Scientist: The target is leucine-rich repeat-containing protein C10orf11, from Schizophora.

Target sequence: MDHPAMRYDMQSKELILAHCQYVSLPTVLIEEFGERTEYLDCSHNRLMNLTHLYEFNNLKYLILDNNRLHEAHFEQMQWALPKVKVLMLNRNELMDLQKTIQLLASIFPNLEYLSLHGNPICPDELELQPFCEYVDYEYEYYRSKVDNQLQ

Starting minibinder: MEDFFEELREALDEHFGDLPDGSELIVVSFDNDDDDDDDAFVLEFEVEDGEIVPIRRGRLRDPDDALEFFLFARR

This is the structural model for those sequences.
């Protein structure tokens, strides 16, 4: 079946499946793109079965934003995906921080970036903040773009 | 009652503390105000002597911009 929102970029090895209303990834896509994909965007779907992700064994970036995922969906996963460095889980239904981190560490042991915005585990405001350097990321973002343009 | 930052740090320490010293983990989360700007609170952690320690913190206006910043603009 053709997937109108589907896009694959061979140079960047990105597979975009956003807004496809998937409950699980179609087997034909997994067989075609699994091992060659390094960036997978499955945002804005209705994923409930994550076990097919084990075929993406070269994955570095996994975007699962807006999928109604909770901890039990990650409990289904029996494989590690150790190459995943970036995991985005914004706007899902994660409710138990300790359990979530435990599961994610088991599946993504080499994670470098985790986004959890918009999940029930997130507070409205962080009342106690760590004693560490405060960074004006808005300024740093602007400076980084200017520096890149002047090079 | 334990604050969210301390709960996060303890969970990361228990499950990611075995990463090599100098490993970094960035967590972007926390400003769940649906009626205003989609501000992201950023916490940067590093593994030091087998422990997860916070090294930097701050905010970005849009959580989607946080990924762009850390992968492309800053690095």
């Amino acid at each position: 079946m053709d997937h109108p929102a589907m896009r694959y970029d061979m140079q960047s090895k990105e597979l975009i499946l956003a807004h496809c209303q998937y409950v699980s990834l179609p087997t034909v896509l997994i067989e075609e793109f699994g091992e060659r994909t390094e960036y997978l965007d499955c945002s804005h779907n209705r994923l409930m079965n994550l076990t097919h992700l084990y075929e993406f064994n070269n994955l570095k970036y996994l975007i699962l934003d807006n999928n109604r995922l909770h901890e039990a969906h990650f409990e289904q996963m029996q494989w590690a995906l150790p190459k995943v460095k970036v995991l985005m889980l914004n706007r899902n239904e994660l409710m138990d921080l300790q359990k979530t981190i435990q599961l994610l560490a088991s599946i993504f042991p080499n994670l470098e970036y985790l986004s959890l915005h918009g999940n029930p585990i997130c507070p409205d405001e962080l009342e106690l903040q760590p004693f560490c350097e405060y960074v004006d990321y808005e300024y740093e973002y602007y400076r980084s773009k200017v520096d890149n343009q002047l090079q | 009652m334990e604050d969210f930052f301390e709960e996060l740090r303890e969970a990361l320490d228990e499950h990611f503390g075995d990463l090599p010293d100098g490993s970094e983990l960035i967590v972007v989360s926390f400003d769940n105000d649906d009626d205003d700007d989609d501000d992201a609170f950023v916490l940067e952690f590093e593994v030091e002597d087998g422990e997860i320690v916070p090294i930097r913190r701050g905010r970005l206006r849009d959580p989607d911009d946080a990924l762009e910043f850390f992968l492309f603009a800053r690095r």

Colleague: All structures and binding outcomes here are computed predictions, with no experimental measurements behind them.

Scientist: The first round changes the binder's Ala11 to Leu, Arg61 to Pro and Leu67 to Phe. On the target, Ala11 touches Gln98 and Ile101, Arg61's backbone hydrogen-bonds to Glu138, and Leu67 sits against Val86, Met88 and Tyr113.

Colleague: The calculation strongly disfavors this and finds no reliable pose. Phenylalanine might crowd position 67, but the three effects can't be separated.

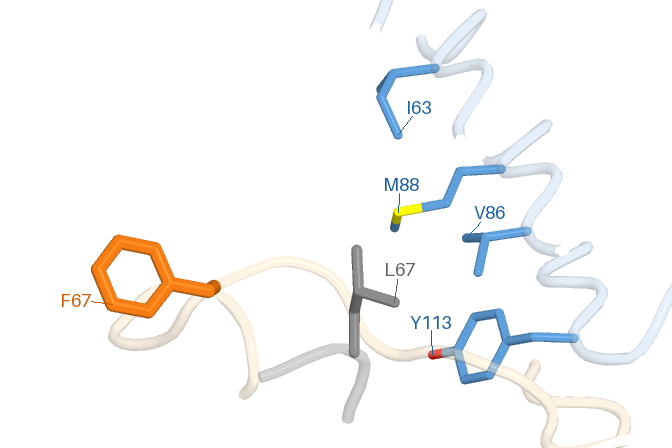
Leu67 to Phe on the parent's pose, near target Val86, Met88 and Tyr113; old side chains are gray, new ones orange and target residues blue. Dashes in these pictures mark polar contacts in a single prediction; only those that persist from model to model count as bonds in the text.

Scientist: What about Glu44 to Val, Leu67 to Asp and Glu68 to Asn? The glutamates hydrogen-bond to the target's Tyr137 and Tyr141, respectively.

Colleague: Strongly disfavored. The binder shifts, and none of the new residues holds a contact. Aspartate probably suits Leu67's greasy patch poorly.

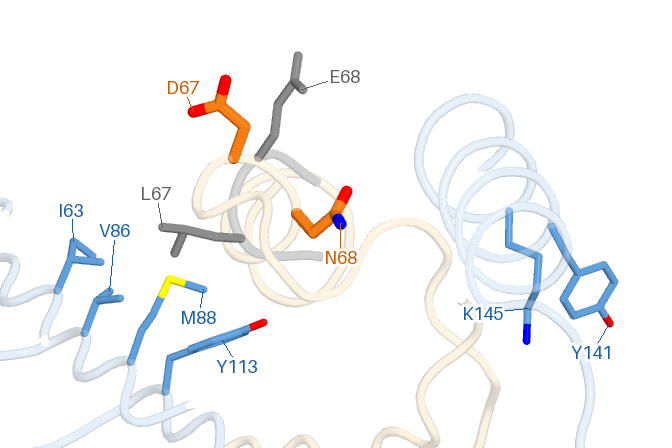
Leu67 to Asp and Glu68 to Asn, with target Val86, Met88, Tyr113 and Tyr141.

Scientist: Glu7 to Ser, Ala11 to Val and Leu25 to Gln? Glu7 lies against target Leu97 and Gln98, and Leu25 against Leu111 and Glu112.

Colleague: That is heavily disfavored too. Val11 keeps alanine's partners, but Ser7 and Gln25 only graze the target. Neighboring strand hydrogen bonds pass from binder residue 26 to 27, suggesting the strand slips.

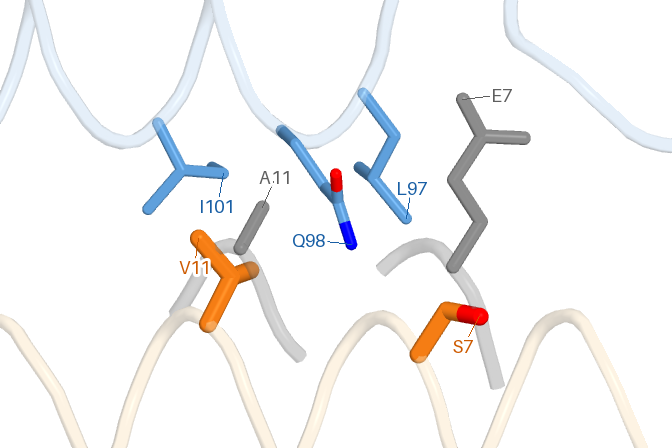
Ala11 to Val and Glu7 to Ser, with target Leu97, Gln98 and Ile101.

Scientist: Take Glu24 to Ala, Leu25 to Phe and Leu43 to Phe. Glu24 hardly reaches the target, while Leu43 rests on its Pro130.

Colleague: The calculation goes firmly against it. The pose moves, Phe25 makes only glancing contact and Phe43 none that lasts. The rings may not fit where leucines do.

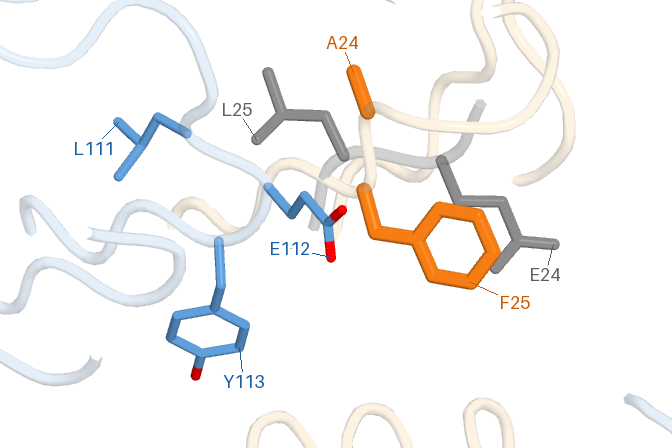
Leu25 to Phe and Glu24 to Ala, with target Leu111, Glu112 and Tyr113.

Scientist: In the third strand, Pro54 to Met, Ile55 to Leu and Arg56 to Val? The originals line the target's Pro130 to Val135 stretch, Ile55 only loosely.

Colleague: Strongly disfavored. All three positions lose contact as the binder moves, so this strand may help set the orientation.

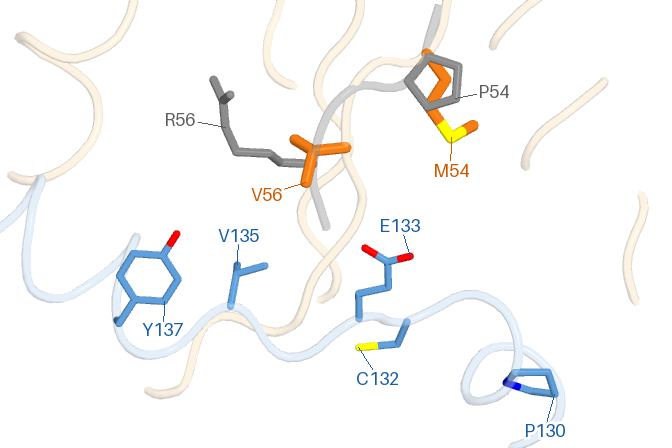
Arg56 to Val and Pro54 to Met, with target Pro130, Cys132, Glu133 and Val135.

Scientist: In the second helix, Pro63 to Ser, Asp64 to Asn and Glu68 to Ser? Pro63 touches target His117, and Asp64 sits near the target's like-charged Asp65.

Colleague: It is disfavored by a wide margin, with no dependable pose. Any relief of repulsion is apparently outweighed, though by what is unclear.

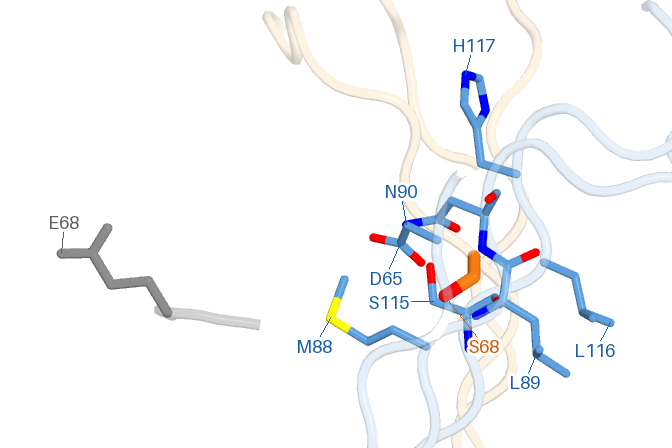
Glu68 to Ser on the parent's pose, with target residues including Asp65, Met88 and His117.

Scientist: Ile55 to Ala, Leu60 to Phe and Ala73 to Pro? Leu60 meets target Tyr137 and Glu138, and Ala73 skims Tyr141 and Ser144.

Colleague: Disfavored, though less severely. Phe60 lies against target Tyr137 and Tyr141, but Pro73 makes no lasting contact and may distort its helix.

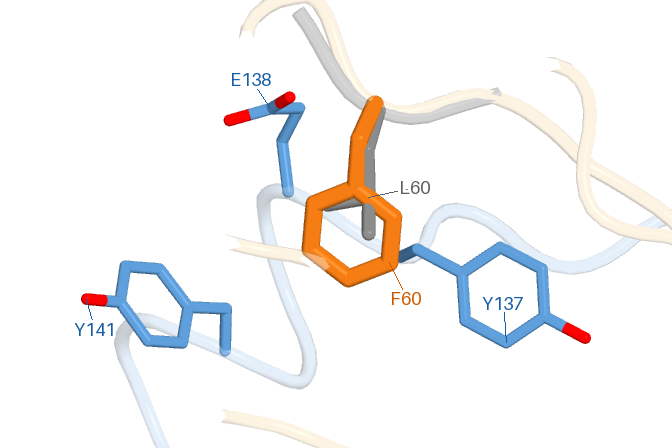
Leu60 to Phe, with target Tyr137, Glu138 and Tyr141.

Scientist: Next come Leu19 to Phe, Phe30 to Tyr and Phe72 to Arg. On the target, Leu19 brushes Pro109 and Asn110, Phe30 covers Cys122 and Pro123, and Phe72 just reaches Asn148.

Colleague: The calculation strongly disfavors them. Phe19 gains packing, Tyr30 moves to target His117 and Gly118, and Arg72 holds nothing. The shifted pose also costs first-helix contacts, perhaps offsetting the gains.

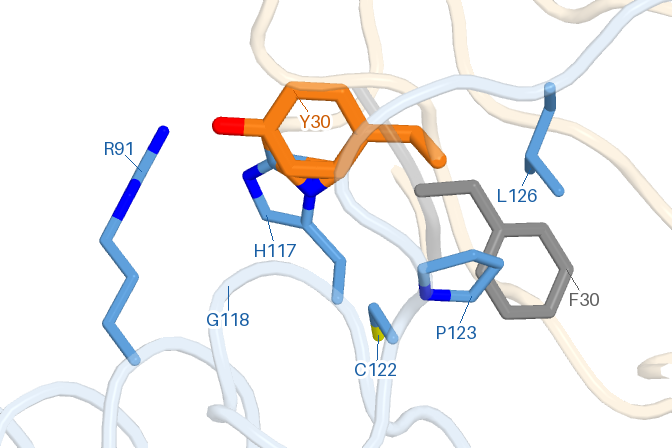
Phe30 to Tyr, with target His117, Gly118, Cys122 and Pro123.

Scientist: And Asp37 to Ser with Pro63 to Leu? Asp37 has no steady partner, and Pro63 has target His117.

Colleague: Strongly disfavored. Leu63 merely brushes target Asn90 in a displaced pose, and Ser37 stays free. The local contacts explain little.

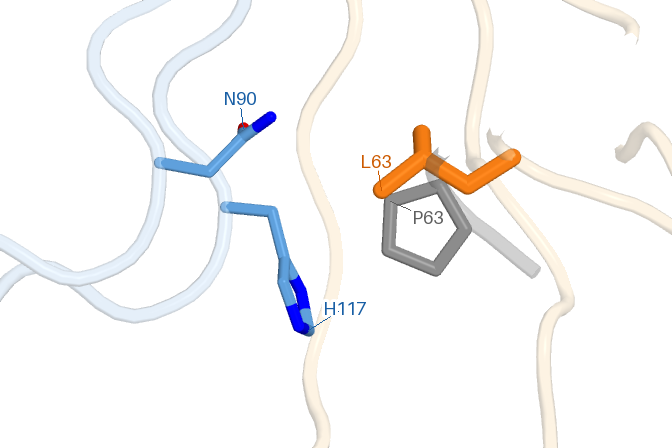
Pro63 to Leu, with target Asn90 and His117.

Scientist: Ile55 to Lys and Arg74 to Leu? Ile55 grazes target Cys132 and Glu133, while Arg74 has no regular contact.

Colleague: The pair is plainly disfavored. Contacts at both sites are unchanged, while some elsewhere disappear, so the effect may be indirect.

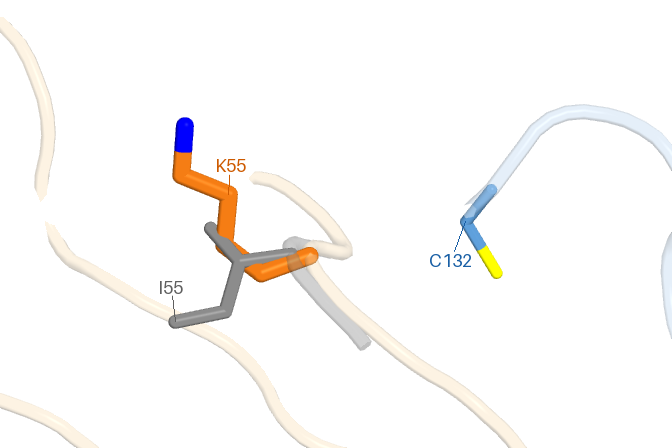
Ile55 to Lys, with target Cys132.

Scientist: Leu19 to Pro, Glu44 to Asp and Arg61 to Ile? That involves the light touch on target Pro109 and the hydrogen bonds to Tyr137 and Glu138.

Colleague: Heavily disfavored, without a trustworthy pose. The shorter aspartate might fall short of the tyrosine, but that is conjecture.

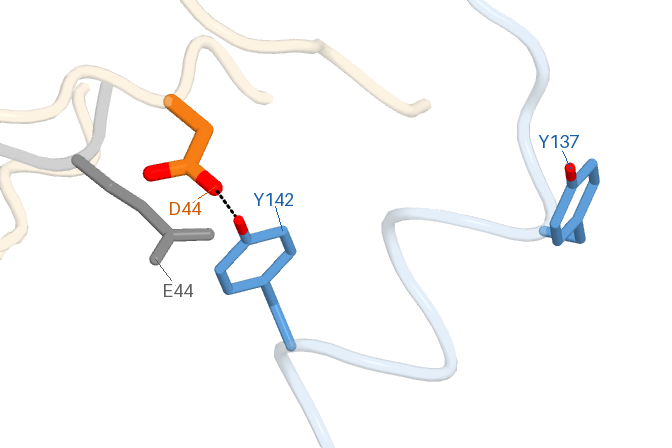
Glu44 to Asp, with target Tyr137 and Tyr142.

Scientist: Phe5 to Val, Ala11 to Leu and Glu44 to Tyr? Their present target partners include Pro130, Ile101 and Tyr137, respectively.

Colleague: Again strongly disfavored. Leu11 extends to target Leu97, but Val5 and Tyr44 lose contact and the binder shifts. Those losses may dominate.

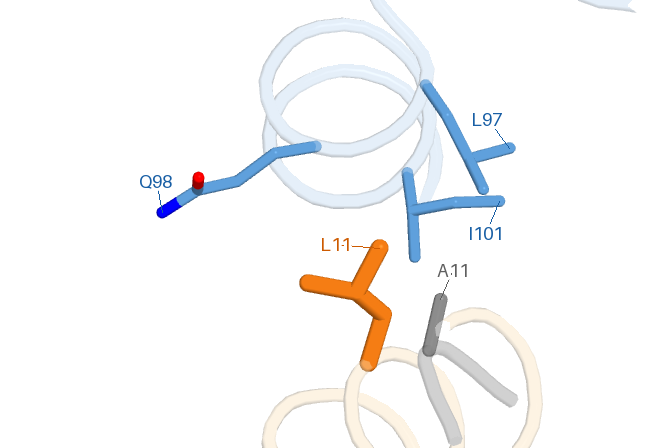
Ala11 to Leu, with target Leu97, Gln98 and Ile101.

Scientist: What of Phe30 to Asp and Phe70 to Tyr? Phe30 rests on target Cys122 and Pro123, and Phe70 on Tyr113 and Tyr137.

Colleague: The calculation favors this, and it becomes the parent. Asp30 hydrogen-bonds to target His117 and the Gly118 backbone. Tyr70 lies against Val86, Glu112 and Tyr113, and hydrogen-bonds to Glu112. Both seem to satisfy polar groups that a phenylalanine side chain cannot, though neither earns the credit alone.

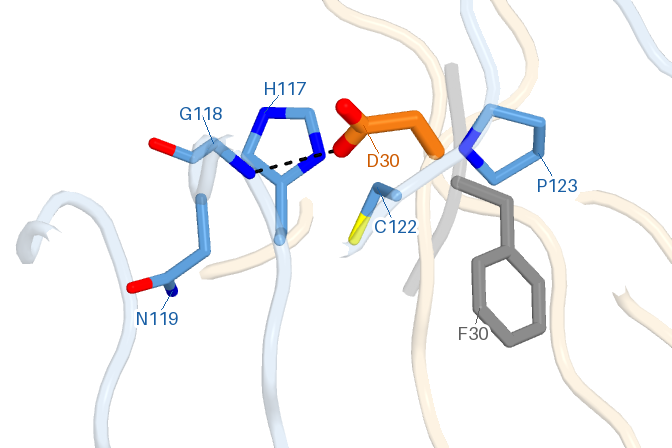
Phe30 to Asp, with target His117, Gly118 and Cys122.

Scientist: From there, Asp3 to Glu and Phe72 to Glu? In this parent, Asp3 is free and Phe72 lies against target Tyr141 and Ser144.

Colleague: Strongly disfavored. Neither glutamate engages the target, and losing the ring's packing is a plausible cause.

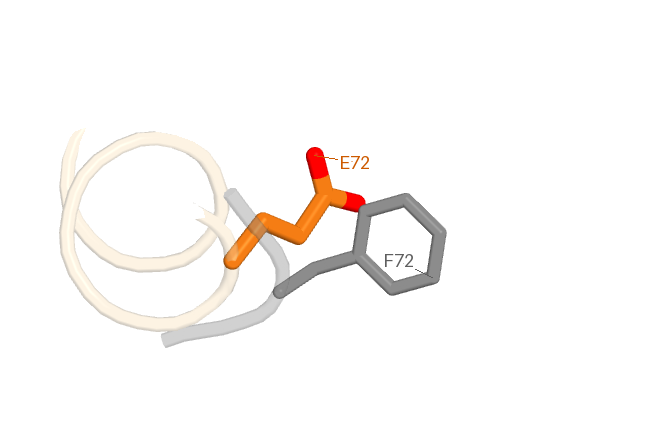
Phe72 to Glu, with the parent laid onto the new pose and no target residue close enough to draw.

Scientist: Ala11 to Leu, Ser29 to Ile and Asn32 to Ser? Ala11 now touches only target Ile101, and the other two skim the loop around its Pro123.

Colleague: The calculation is about neutral, so the parent stays. Leu11 adds target Leu97 and Gln98, and Ile29 settles against Cys122, Pro123 and Leu126. Lost contacts at binder Phe5, Glu7 and Phe16 may cancel that.

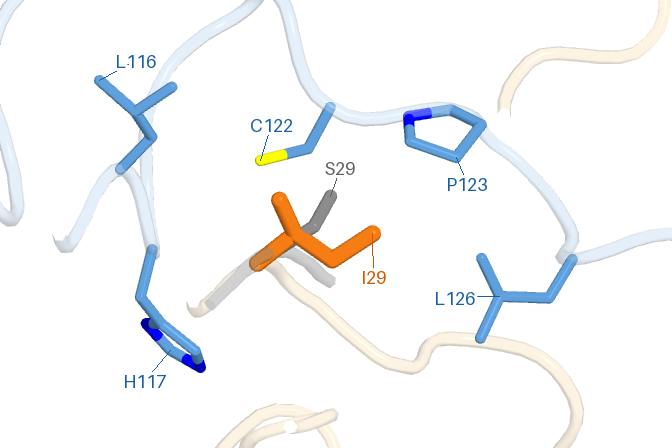
Ser29 to Ile, with target Cys122, Pro123 and Leu126.

Scientist: Phe4 to Met, Ile26 to Met and Val28 to Ile? Phe4 touches target Leu97 and Pro123, while the other two pair backbones with Glu112, Leu114 and Leu116.

Colleague: These are strongly disfavored, although the pairing survives. Met4 lets go of target Leu97, but the contacts hardly explain so large a drop.

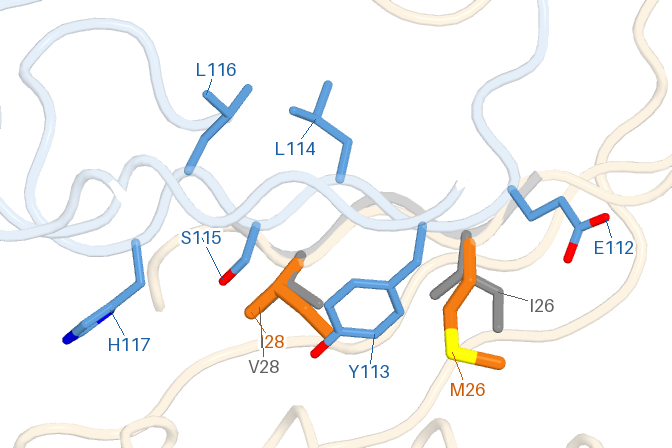
Val28 to Ile and Ile26 to Met, with target Glu112 through His117.

Scientist: Val42 to Glu, Pro54 to Ala and Tyr70 to Trp? Val42 touches target Tyr137, Pro54 touches Pro130, and Tyr70 bonds to Glu112.

Colleague: The calculation disfavors them sharply and cannot place the binder reliably. Tryptophan lacks tyrosine's hydroxyl, which is one possible cost.

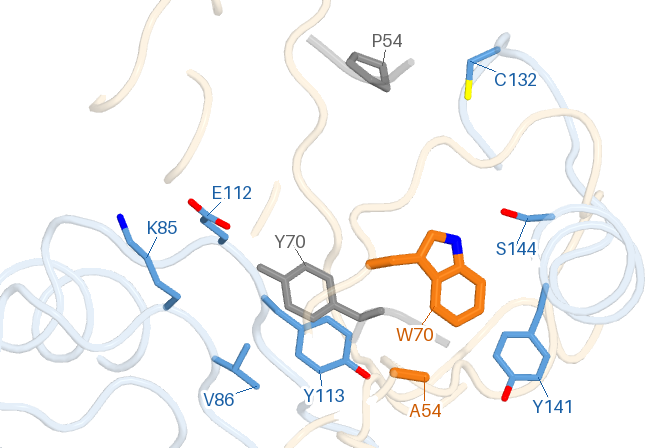
Tyr70 to Trp and Pro54 to Ala on the parent's pose, with target Val86, Glu112, Tyr113 and Cys132.

Scientist: Pro54 to Gly and Glu68 to Met? Pro54 sits on target Pro130, while Glu68 now only grazes Tyr141.

Colleague: Strongly disfavored, again with no credible pose. Proline's rigidity may matter at 54, since all three replacements fare badly, though always alongside other mutations.

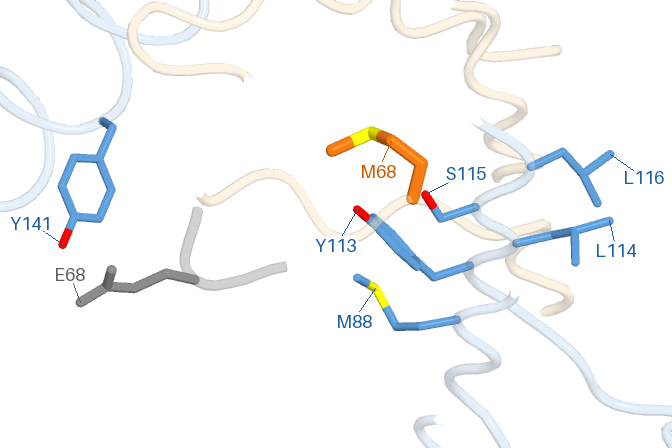
Glu68 to Met on the parent's pose, with target Met88, Tyr113 and Tyr141.

Scientist: Ala11 to Leu, Arg61 to Pro and Pro63 to Leu? Ala11 touches target Ile101, Arg61 forms a salt bridge with Glu138, and Pro63 rests on His117.

Colleague: This is favored and becomes the parent. In a shifted pose, Leu11 spans target Leu97, Gln98 and Ile101, Leu63 lies against Asn90 and His117, and Pro61 has no steady contact. Broader packing may outweigh the lost salt bridge. Each mutation has also appeared in a disfavored variant, so the benefit seems to depend on context.

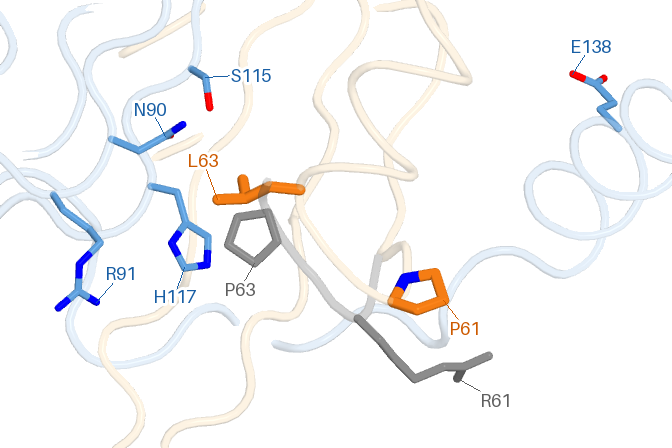
Pro63 to Leu and Arg61 to Pro, with target Asn90, His117 and Glu138.

Scientist: Which design is best overall?

Colleague: That one, with a confidently predicted interface. It carries Ala11 to Leu, Phe30 to Asp, Arg61 to Pro, Pro63 to Leu and Phe70 to Tyr.

Final sequence: MEDFFEELRELLDEHFGDLPDGSELIVVSDDNDDDDDDDAFVLEFEVEDGEIVPIRRGRLPDLDDALEFYLFARR

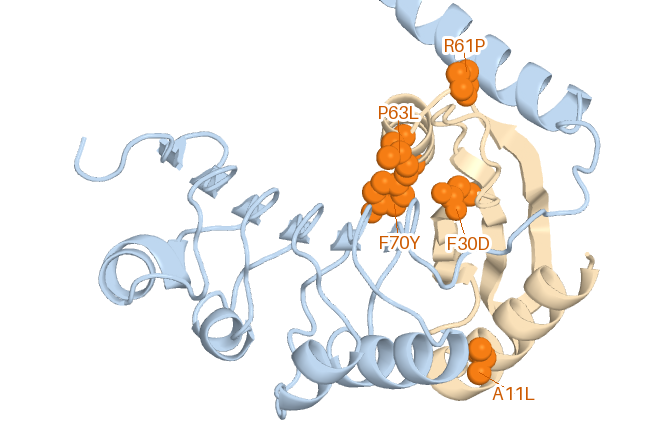
The final complex, with the target pale blue, the binder pale orange and changed side chains as orange spheres.

Scientist: So what does this target want from a binder?

Colleague: The predictions favor a hydrophobic helix face, made of binder Phe4, Leu8, Leu11, Leu12 and Phe16, over target Leu97, Ile101 and Ala105. Beside it, binder Ile26 and Val28 pair with the target's strand from Glu112 to Leu116. Hydrogen-bonding side chains suit the polar spots: Asp30 by target Gly118 and His117, and Tyr70 by Glu112. On the second helix, the favored design keeps Leu67 against target Tyr113 and Phe72 against Tyr142 and Val146.

The predictions go against variants with charges at binder positions 67 or 72, or with Leu25, Glu44 or Pro54 replaced. Every round combines mutations, so these cautions are tentative for any single position.